The target is a DUF3365 domain-containing protein from a Kiritimatiellia bacterium. Its binding site lies mainly along a helix, where L23, A27 and M30 offer a nonpolar surface bordered by the acidic D20 and E22. A neighboring patch contributes D109, A111 and A112.

Target sequence: MRWMTILLSALMTSATWGADLELQAQAASMTLGKALKTRLLKALEAGDVAGAVAVCREEAPALADAISRDLGLSVGRTSLRVRNPDNQPDAWEKAGLLSLQQRLTEGEDAAAIAYSEWVEKSPEEKEFRYLKPIVTEPLCLTCHGGPIAPEVAQVLGELYPEDQAIGYTPGELRGAFTVRISGAEP

The starting design is a helical minibinder of 65 residues: SPFSLKELFSEEEREKLKDLAKEGMFLEMYEFVKKAADNADEDRREKIKKLMADKKFFYYFFELE

Predicted structure:
């Protein structure tokens, strides 16, 4: 039955998760980043301060969940200085954020760096984890800068009483996209 | 750009990648480029693999004309 052995060849071409996972994670990060930036820009162009804050509070988690479902992975955001306490980094994310912060301080290009490795999820299970740095852009300073408008501060104070996510300057590490991809280490 | 995208991709392929980038469909871009590498001769495949290994891979497609 020589034709039965031909089917095994096709399976090897679809098992590319090891070498390609970093690009998939980068694609997921950029998909979320573009979606959020587009919605933020739209709200700000309309002069809608409450809408701009809502992008980060209400739309960002829902959008991250939708993109995660569409792509078959987990993508979200995390930061050393969180506005939403639900975005607190776990131990791996904290170590990665500190590494990325140091590399940016040393002058490395944010577009050209990431932090990734295989991490044990449980004794029987591993996942590929990936962080892509989010640097502070001028647009971000509307809500995250040191000087923020009183109306923005009022909305942030009401929604995020424990907010740590102000006082950023351009080029500073704002946080990271955080990605998890289930699979086997090659 | 350290890569010649006109050398690596046809005009039709570049137009598709430009449209995907404009729409923010980055995983689809990755899959499209990977498929092109899989179908390419050895020289073109190796050049595409070098492009895909670059940490700025997706950023090069925002410069397409």

The binder's second helix lays F26, L27 and Y30 against the target helix, and its fourth adds F57, F58, Y59 and F62. From the loop preceding the fourth helix, K55 and K56 reach the target's E22 and D109. All structures and binding effects described here are computed predictions, not measurements. Each mutant is made from the best design so far and compared with it.

Following A21Y + E42P, the target is predicted to be bound better, and both mutations are kept. In the first helix, the larger tyrosine grazes the target's M30 as well as the K34 that alanine brushed, while binder F62 leaves M30. Position 42, in the third helix, has no lasting contact either way. These small changes do not explain the gain.

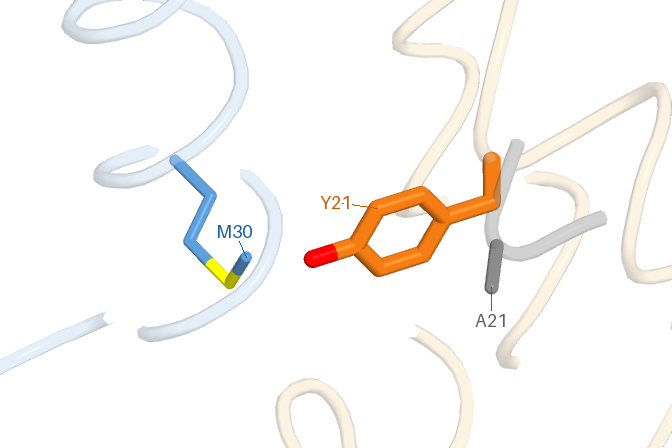
A21Y is shown beside the target's M30, with the old side chain gray, the new one orange and target residues blue. The close-ups each come from a single predicted structure, whose polar contacts are dashed; the discussion ignores those that don't recur across predictions.

Against the best design so far, the Y30F + K55Y mutant loses heavily on predicted affinity. Phenylalanine keeps the packing at position 30 but lacks the hydroxyl for a hydrogen bond to the target's D20. Y55 gains a backbone hydrogen bond to the target's Q26 but gives up the salt bridge to E22, and binder K56 loses D109. Leaving these acidic groups without their partners is a likely cost.

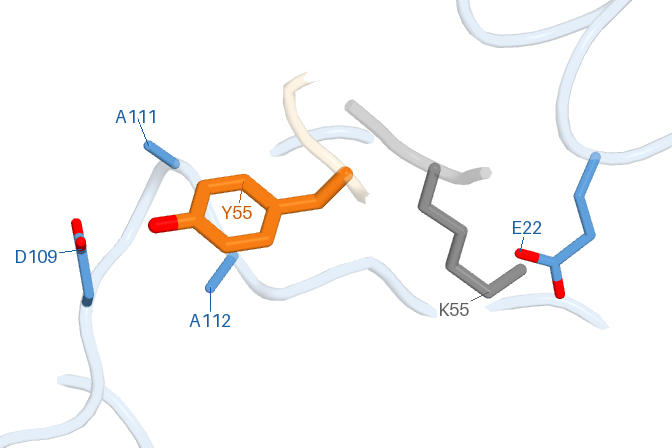
K55Y is shown with the target's E22, D109, A111 and A112.

With G24E + E63Y, the binder is expected to bind much less readily, and no reliable bound structure emerges. Binder G24 sits in a loop, skimming the target's T31 and K34, while E63 has no stable contact. The loop may need glycine's small size or backbone freedom, though neither mutation is tested alone.

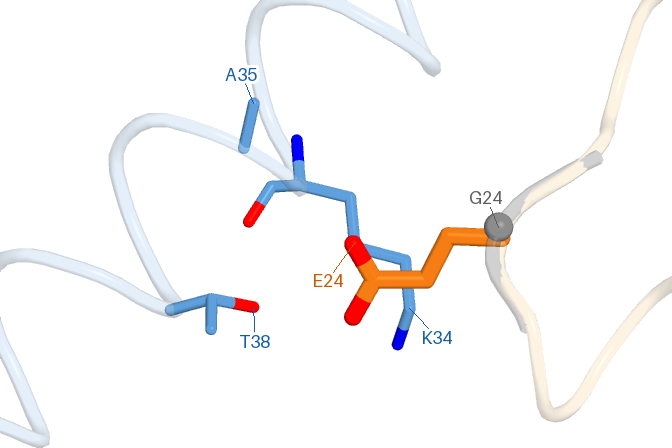
G24E, laid onto the earlier design's pose, is shown near the target's K34, A35 and T38.

Applied to the best design so far, F26V + Y60W strongly disfavors modelled binding and leaves the binder's placement uncertain. The F26 ring covers the target's A27, M30, T31 and K34, a span that valine is probably too short to fill. Binder Y60 makes no regular contact, but a bulkier tryptophan could disturb the fold.

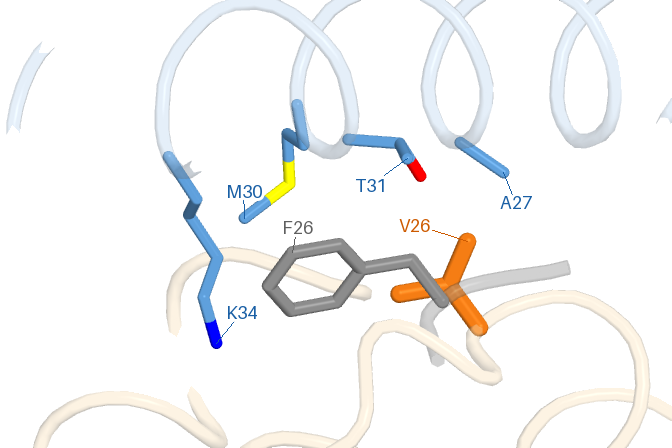
F26V is shown with the target's A27, M30, T31 and K34.

Carrying L27I, the binder is predicted to bind worse. Isoleucine still meets the target's A27 and L71 but loses Q24. Since the two side chains are isomers, shape is the likely cause: isoleucine branches next to the backbone, which restricts its reach and suits a helix less well.

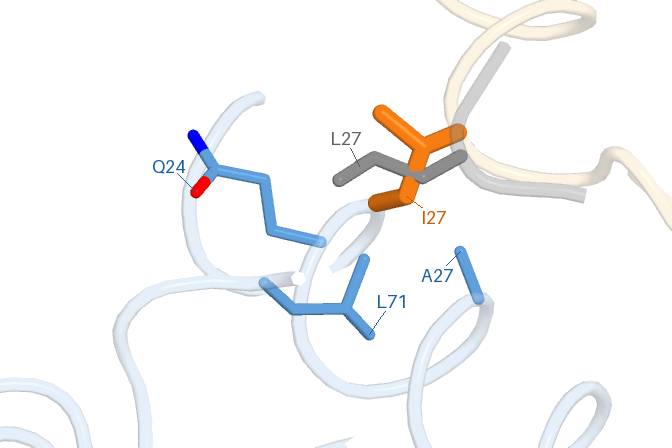
L27I is shown with the target's Q24, A27 and L71.

After F26H + E63I, the computed binding is far weaker, with no dependable docking. Histidine keeps a ring at position 26, but a smaller, more polar one, plausibly a poor match for the target's A27 and M30. Binder E63 lies outside the interface, though its replacement may share the blame.

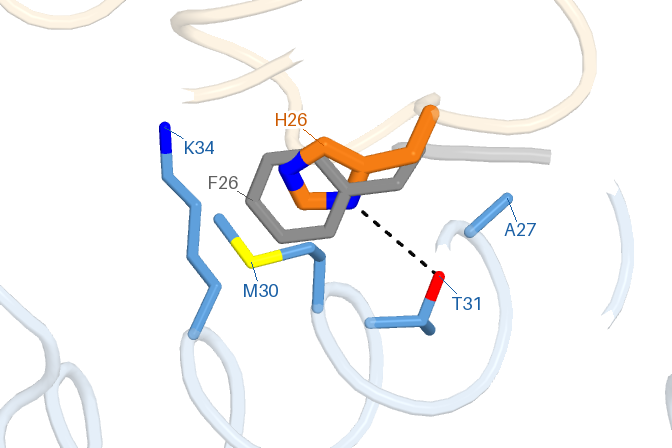
F26H is shown with the target's A27, M30, T31 and K34.

The Y21V + K55I mutant falls far behind on predicted affinity and cannot be placed with confidence. Valine removes the ring that grazes the target's M30 and K34, and isoleucine cannot form lysine's salt bridge to the target's E22. The missing charge seems the larger sacrifice.

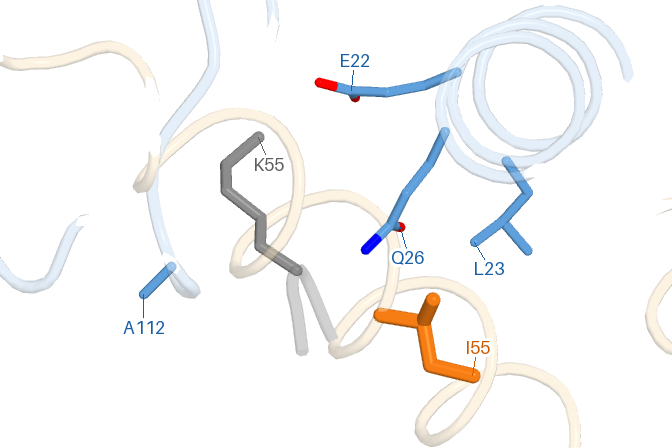
K55I, laid onto the earlier design's pose, is shown with the target's E22, L23, Q26 and A112.

With Y59N, the binder is expected to bind about as before, and the mutation is not kept. Tyrosine rests against the target's A111, whereas asparagine hardly reaches it. That contact apparently contributes little in this design.

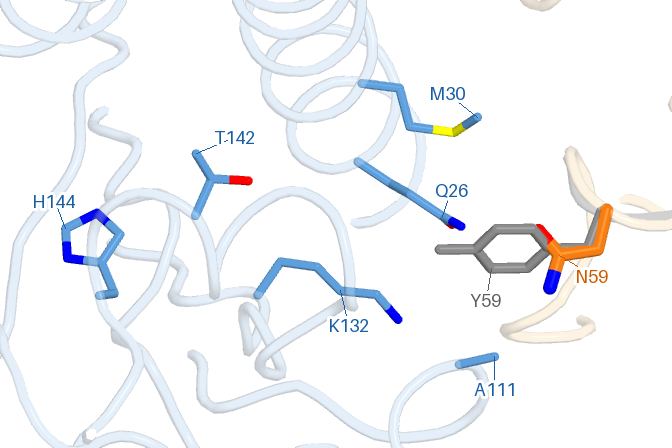
Y59N is shown among target residues including M30, A111, K132 and H144.

Introducing Y21A + D54N disfavors predicted binding. The restored alanine no longer reaches the target's M30, and binder F62 returns to it. Position 54, in a loop, has no persistent contact in either form. Because P42 is still present, the result hints that Y21 is useful, although the lost charge at 54 could also matter.

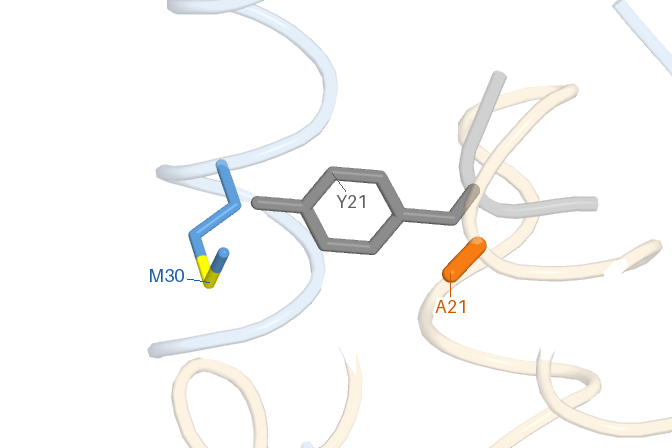
Y21A is shown beside the target's M30.

Carrying K22H + K55M, the binder binds far worse in the model. Histidine brushes the target's K34 just as lysine did. M55 lies along the target's A112, I113 and A114 and makes a backbone hydrogen bond to Q26, but the salt bridge to E22 is gone, as is the one from binder K34 to target D20. Extra packing does not appear to repay lost charge pairs.

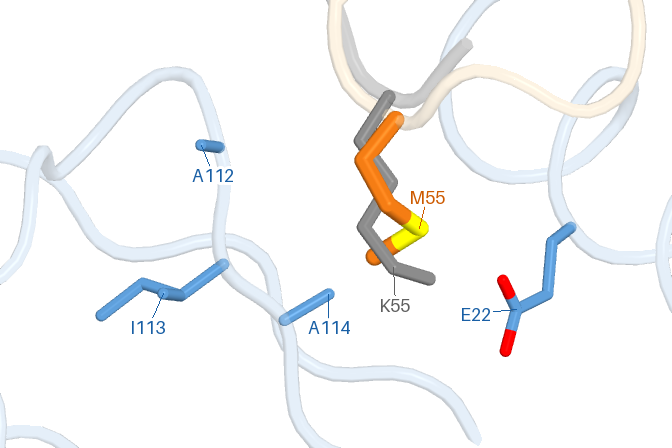
K55M is shown with the target's E22, A112, I113 and A114.

Following L27F + Y59F, the target is predicted to be bound less well. F27 keeps leucine's contacts and adds the target's A28, while F59 trades the target's A111 for M30 and H144. Binder K55 also gains partners, so the contacts do not account for the decline. A rigid ring may fit awkwardly at 27, but the two mutations cannot be separated.

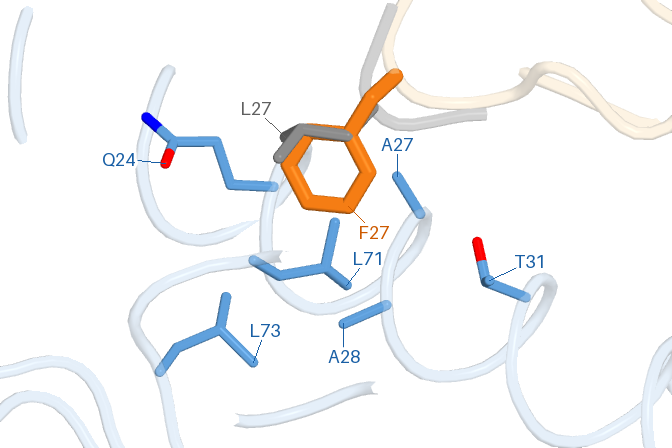
L27F is shown among target residues including Q24, A27, A28 and L71.

Against the best design so far, the L27M mutant wins on predicted affinity and is carried forward. Methionine touches the same target residues as leucine, Q24, A27 and L71, and binder F58 now also meets the target's L23. A flexible, unbranched chain may let the surfaces settle together more closely than leucine, isoleucine or phenylalanine allows.

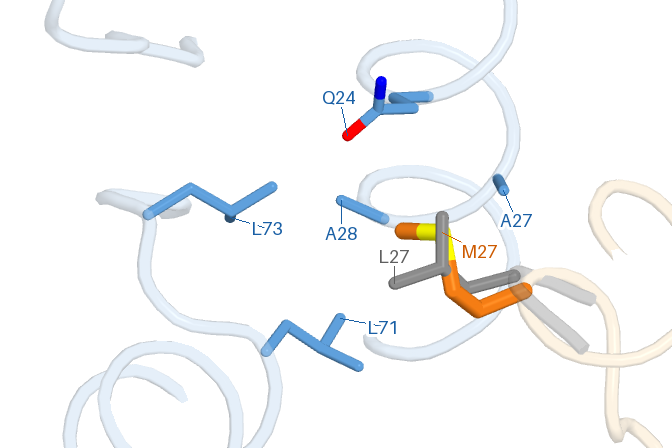
L27M is shown with the target's Q24, A27, A28, L71 and L73.

With E28D + M29I, the binder is expected to bind more readily, and both mutations are retained. Neither position, in the second helix, holds a contact with the target before or after, but binder Y59 now lies against the target's M30. The effect is presumably indirect, perhaps an adjustment of the helix bearing F26, M27 and Y30.

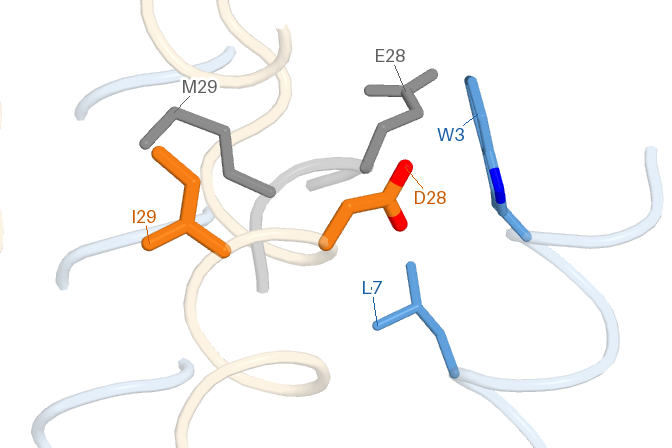
E28D + M29I is shown with the target's W3 and L7.

Applied to the best design so far, Y30N + K56Y sharply disfavors computed binding. The short asparagine retains the target's L23 but loses Q24 and the hydrogen bond to D20. Y56 stays against the target's A111 and A112 but offers D109 a hydrogen bond in place of a salt bridge, and binder K55 lets go of E22. The same acidic residues are affected as with Y30F + K55Y, again suggesting that they matter.

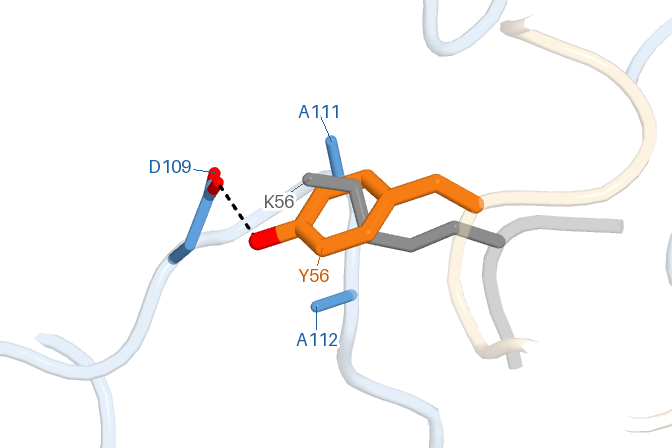
K56Y is shown with the target's D109, A111 and A112.

Carrying F3Y, the binder is predicted to bind much like the best design so far, which stays unchanged. The position lies in a loop near the N terminus, and neither ring engages the target.

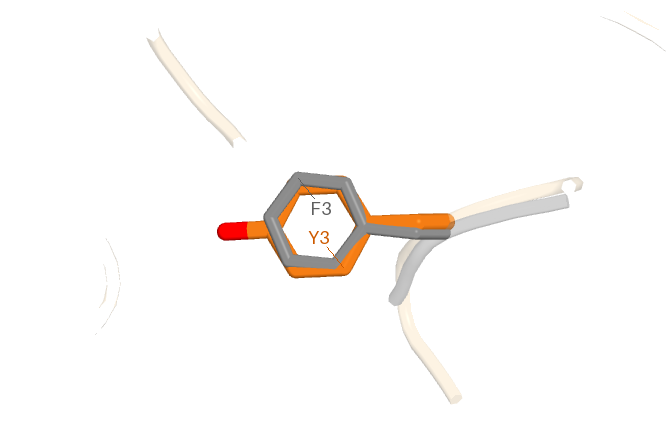
F3Y is shown with no target residue close enough to be drawn.

After M27I + Y59F, the target is expected to be bound far more weakly, and no trustworthy complex forms. The binder gives up the methionine that meets the target's Q24, A27 and L71, and the hydroxyl of the tyrosine lying on M30 and A111. The earlier result with isoleucine points to position 27, though Y59F may add to the loss.

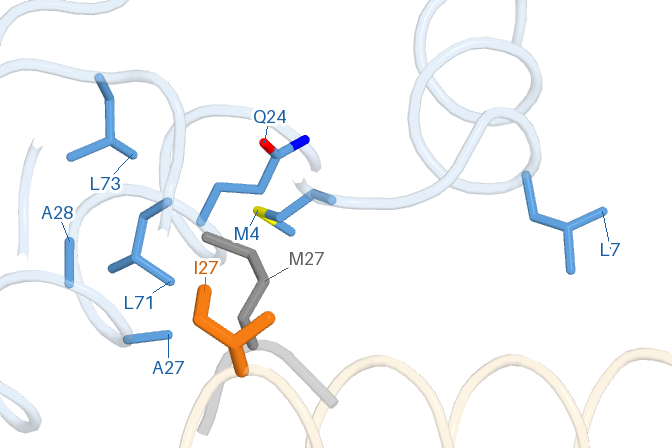
M27I is shown among target residues including Q24, A27, A28 and L71.

The E11K + E65V mutant roughly ties on predicted affinity and is set aside. One mutation reverses a charge in the first helix and the other removes one at the C terminus. Neither position settles against the target, which probably explains the indifference.

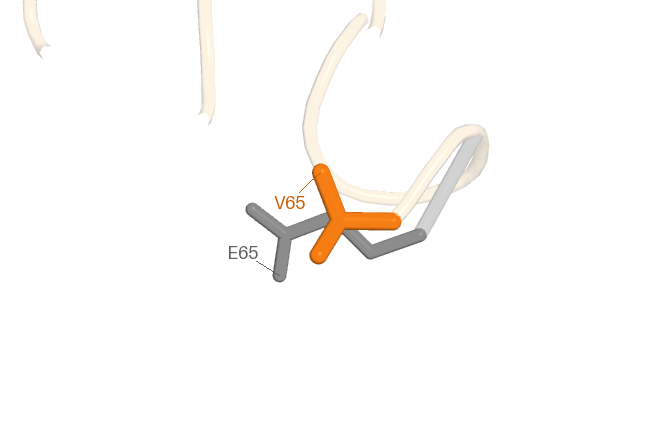
E65V is shown with no target residue near enough to be drawn.

With F26D + M27I, the binder is expected to bind far less readily, and its position on the target is unresolved. Aspartate puts a short, charged group where a ring covered the target's A27, M30, T31 and K34, and isoleucine replaces the methionine that reaches the target's L71. Both probably weaken the same nonpolar core.

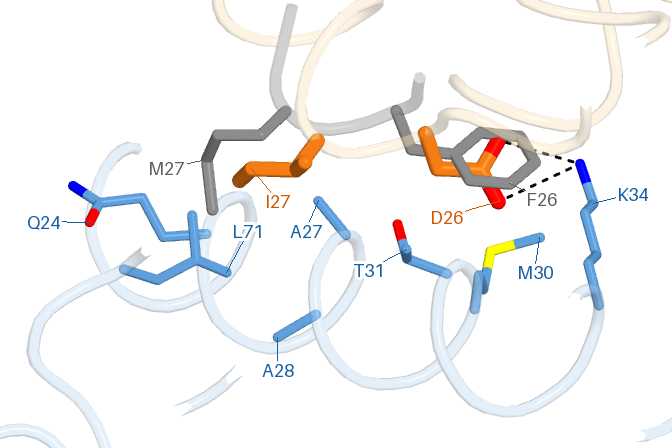
F26D + M27I is shown among target residues including Q24, A27, M30, T31, K34 and L71.

The best design overall carries A21Y + L27M + E28D + M29I + E42P. It is predicted to bind far better than the starting design, with a confidently modelled interface.

Final sequence: SPFSLKELFSEEEREKLKDLYKEGMFMDIYEFVKKAADNADPDRREKIKKLMADKKFFYYFFELE

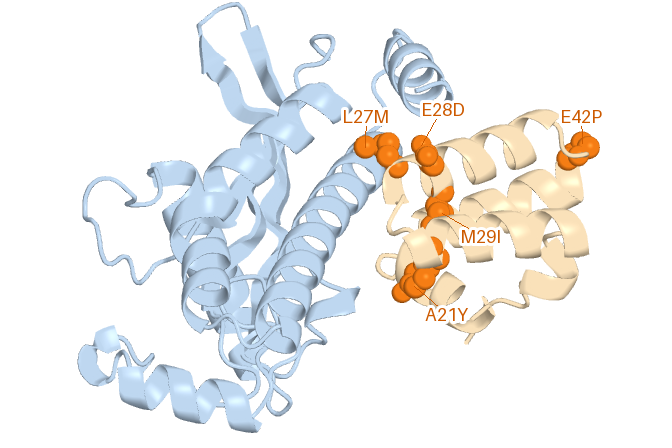
The final complex is shown with the target pale blue, the binder pale orange and the side chains that differ from the start as orange spheres.

For this target, the predictions favor a nonpolar core bordered by partners for its acidic residues. The core calls for phenylalanine at binder position 26, across the target's A27, M30 and T31, and flexible methionine at 27, against Q24, A27 and L71. Binder M52, F57 and F58, never varied here, cover the target's L23. At the border, the favored binder residues are tyrosine at 30, hydrogen bonding to the target's D20, and lysines at 55 and 56, pairing with its E22 and D109. Binder position 59 tolerates a smaller polar residue, and the chain ends appear permissive.

The predictions argue against small or polar residues at 26, isoleucine at 27, replacing Y30 or G24, and trading either loop lysine for an uncharged side chain, even one that touches more of the target. Apart from the preference at 27, these warnings rest on paired mutations and remain inferences.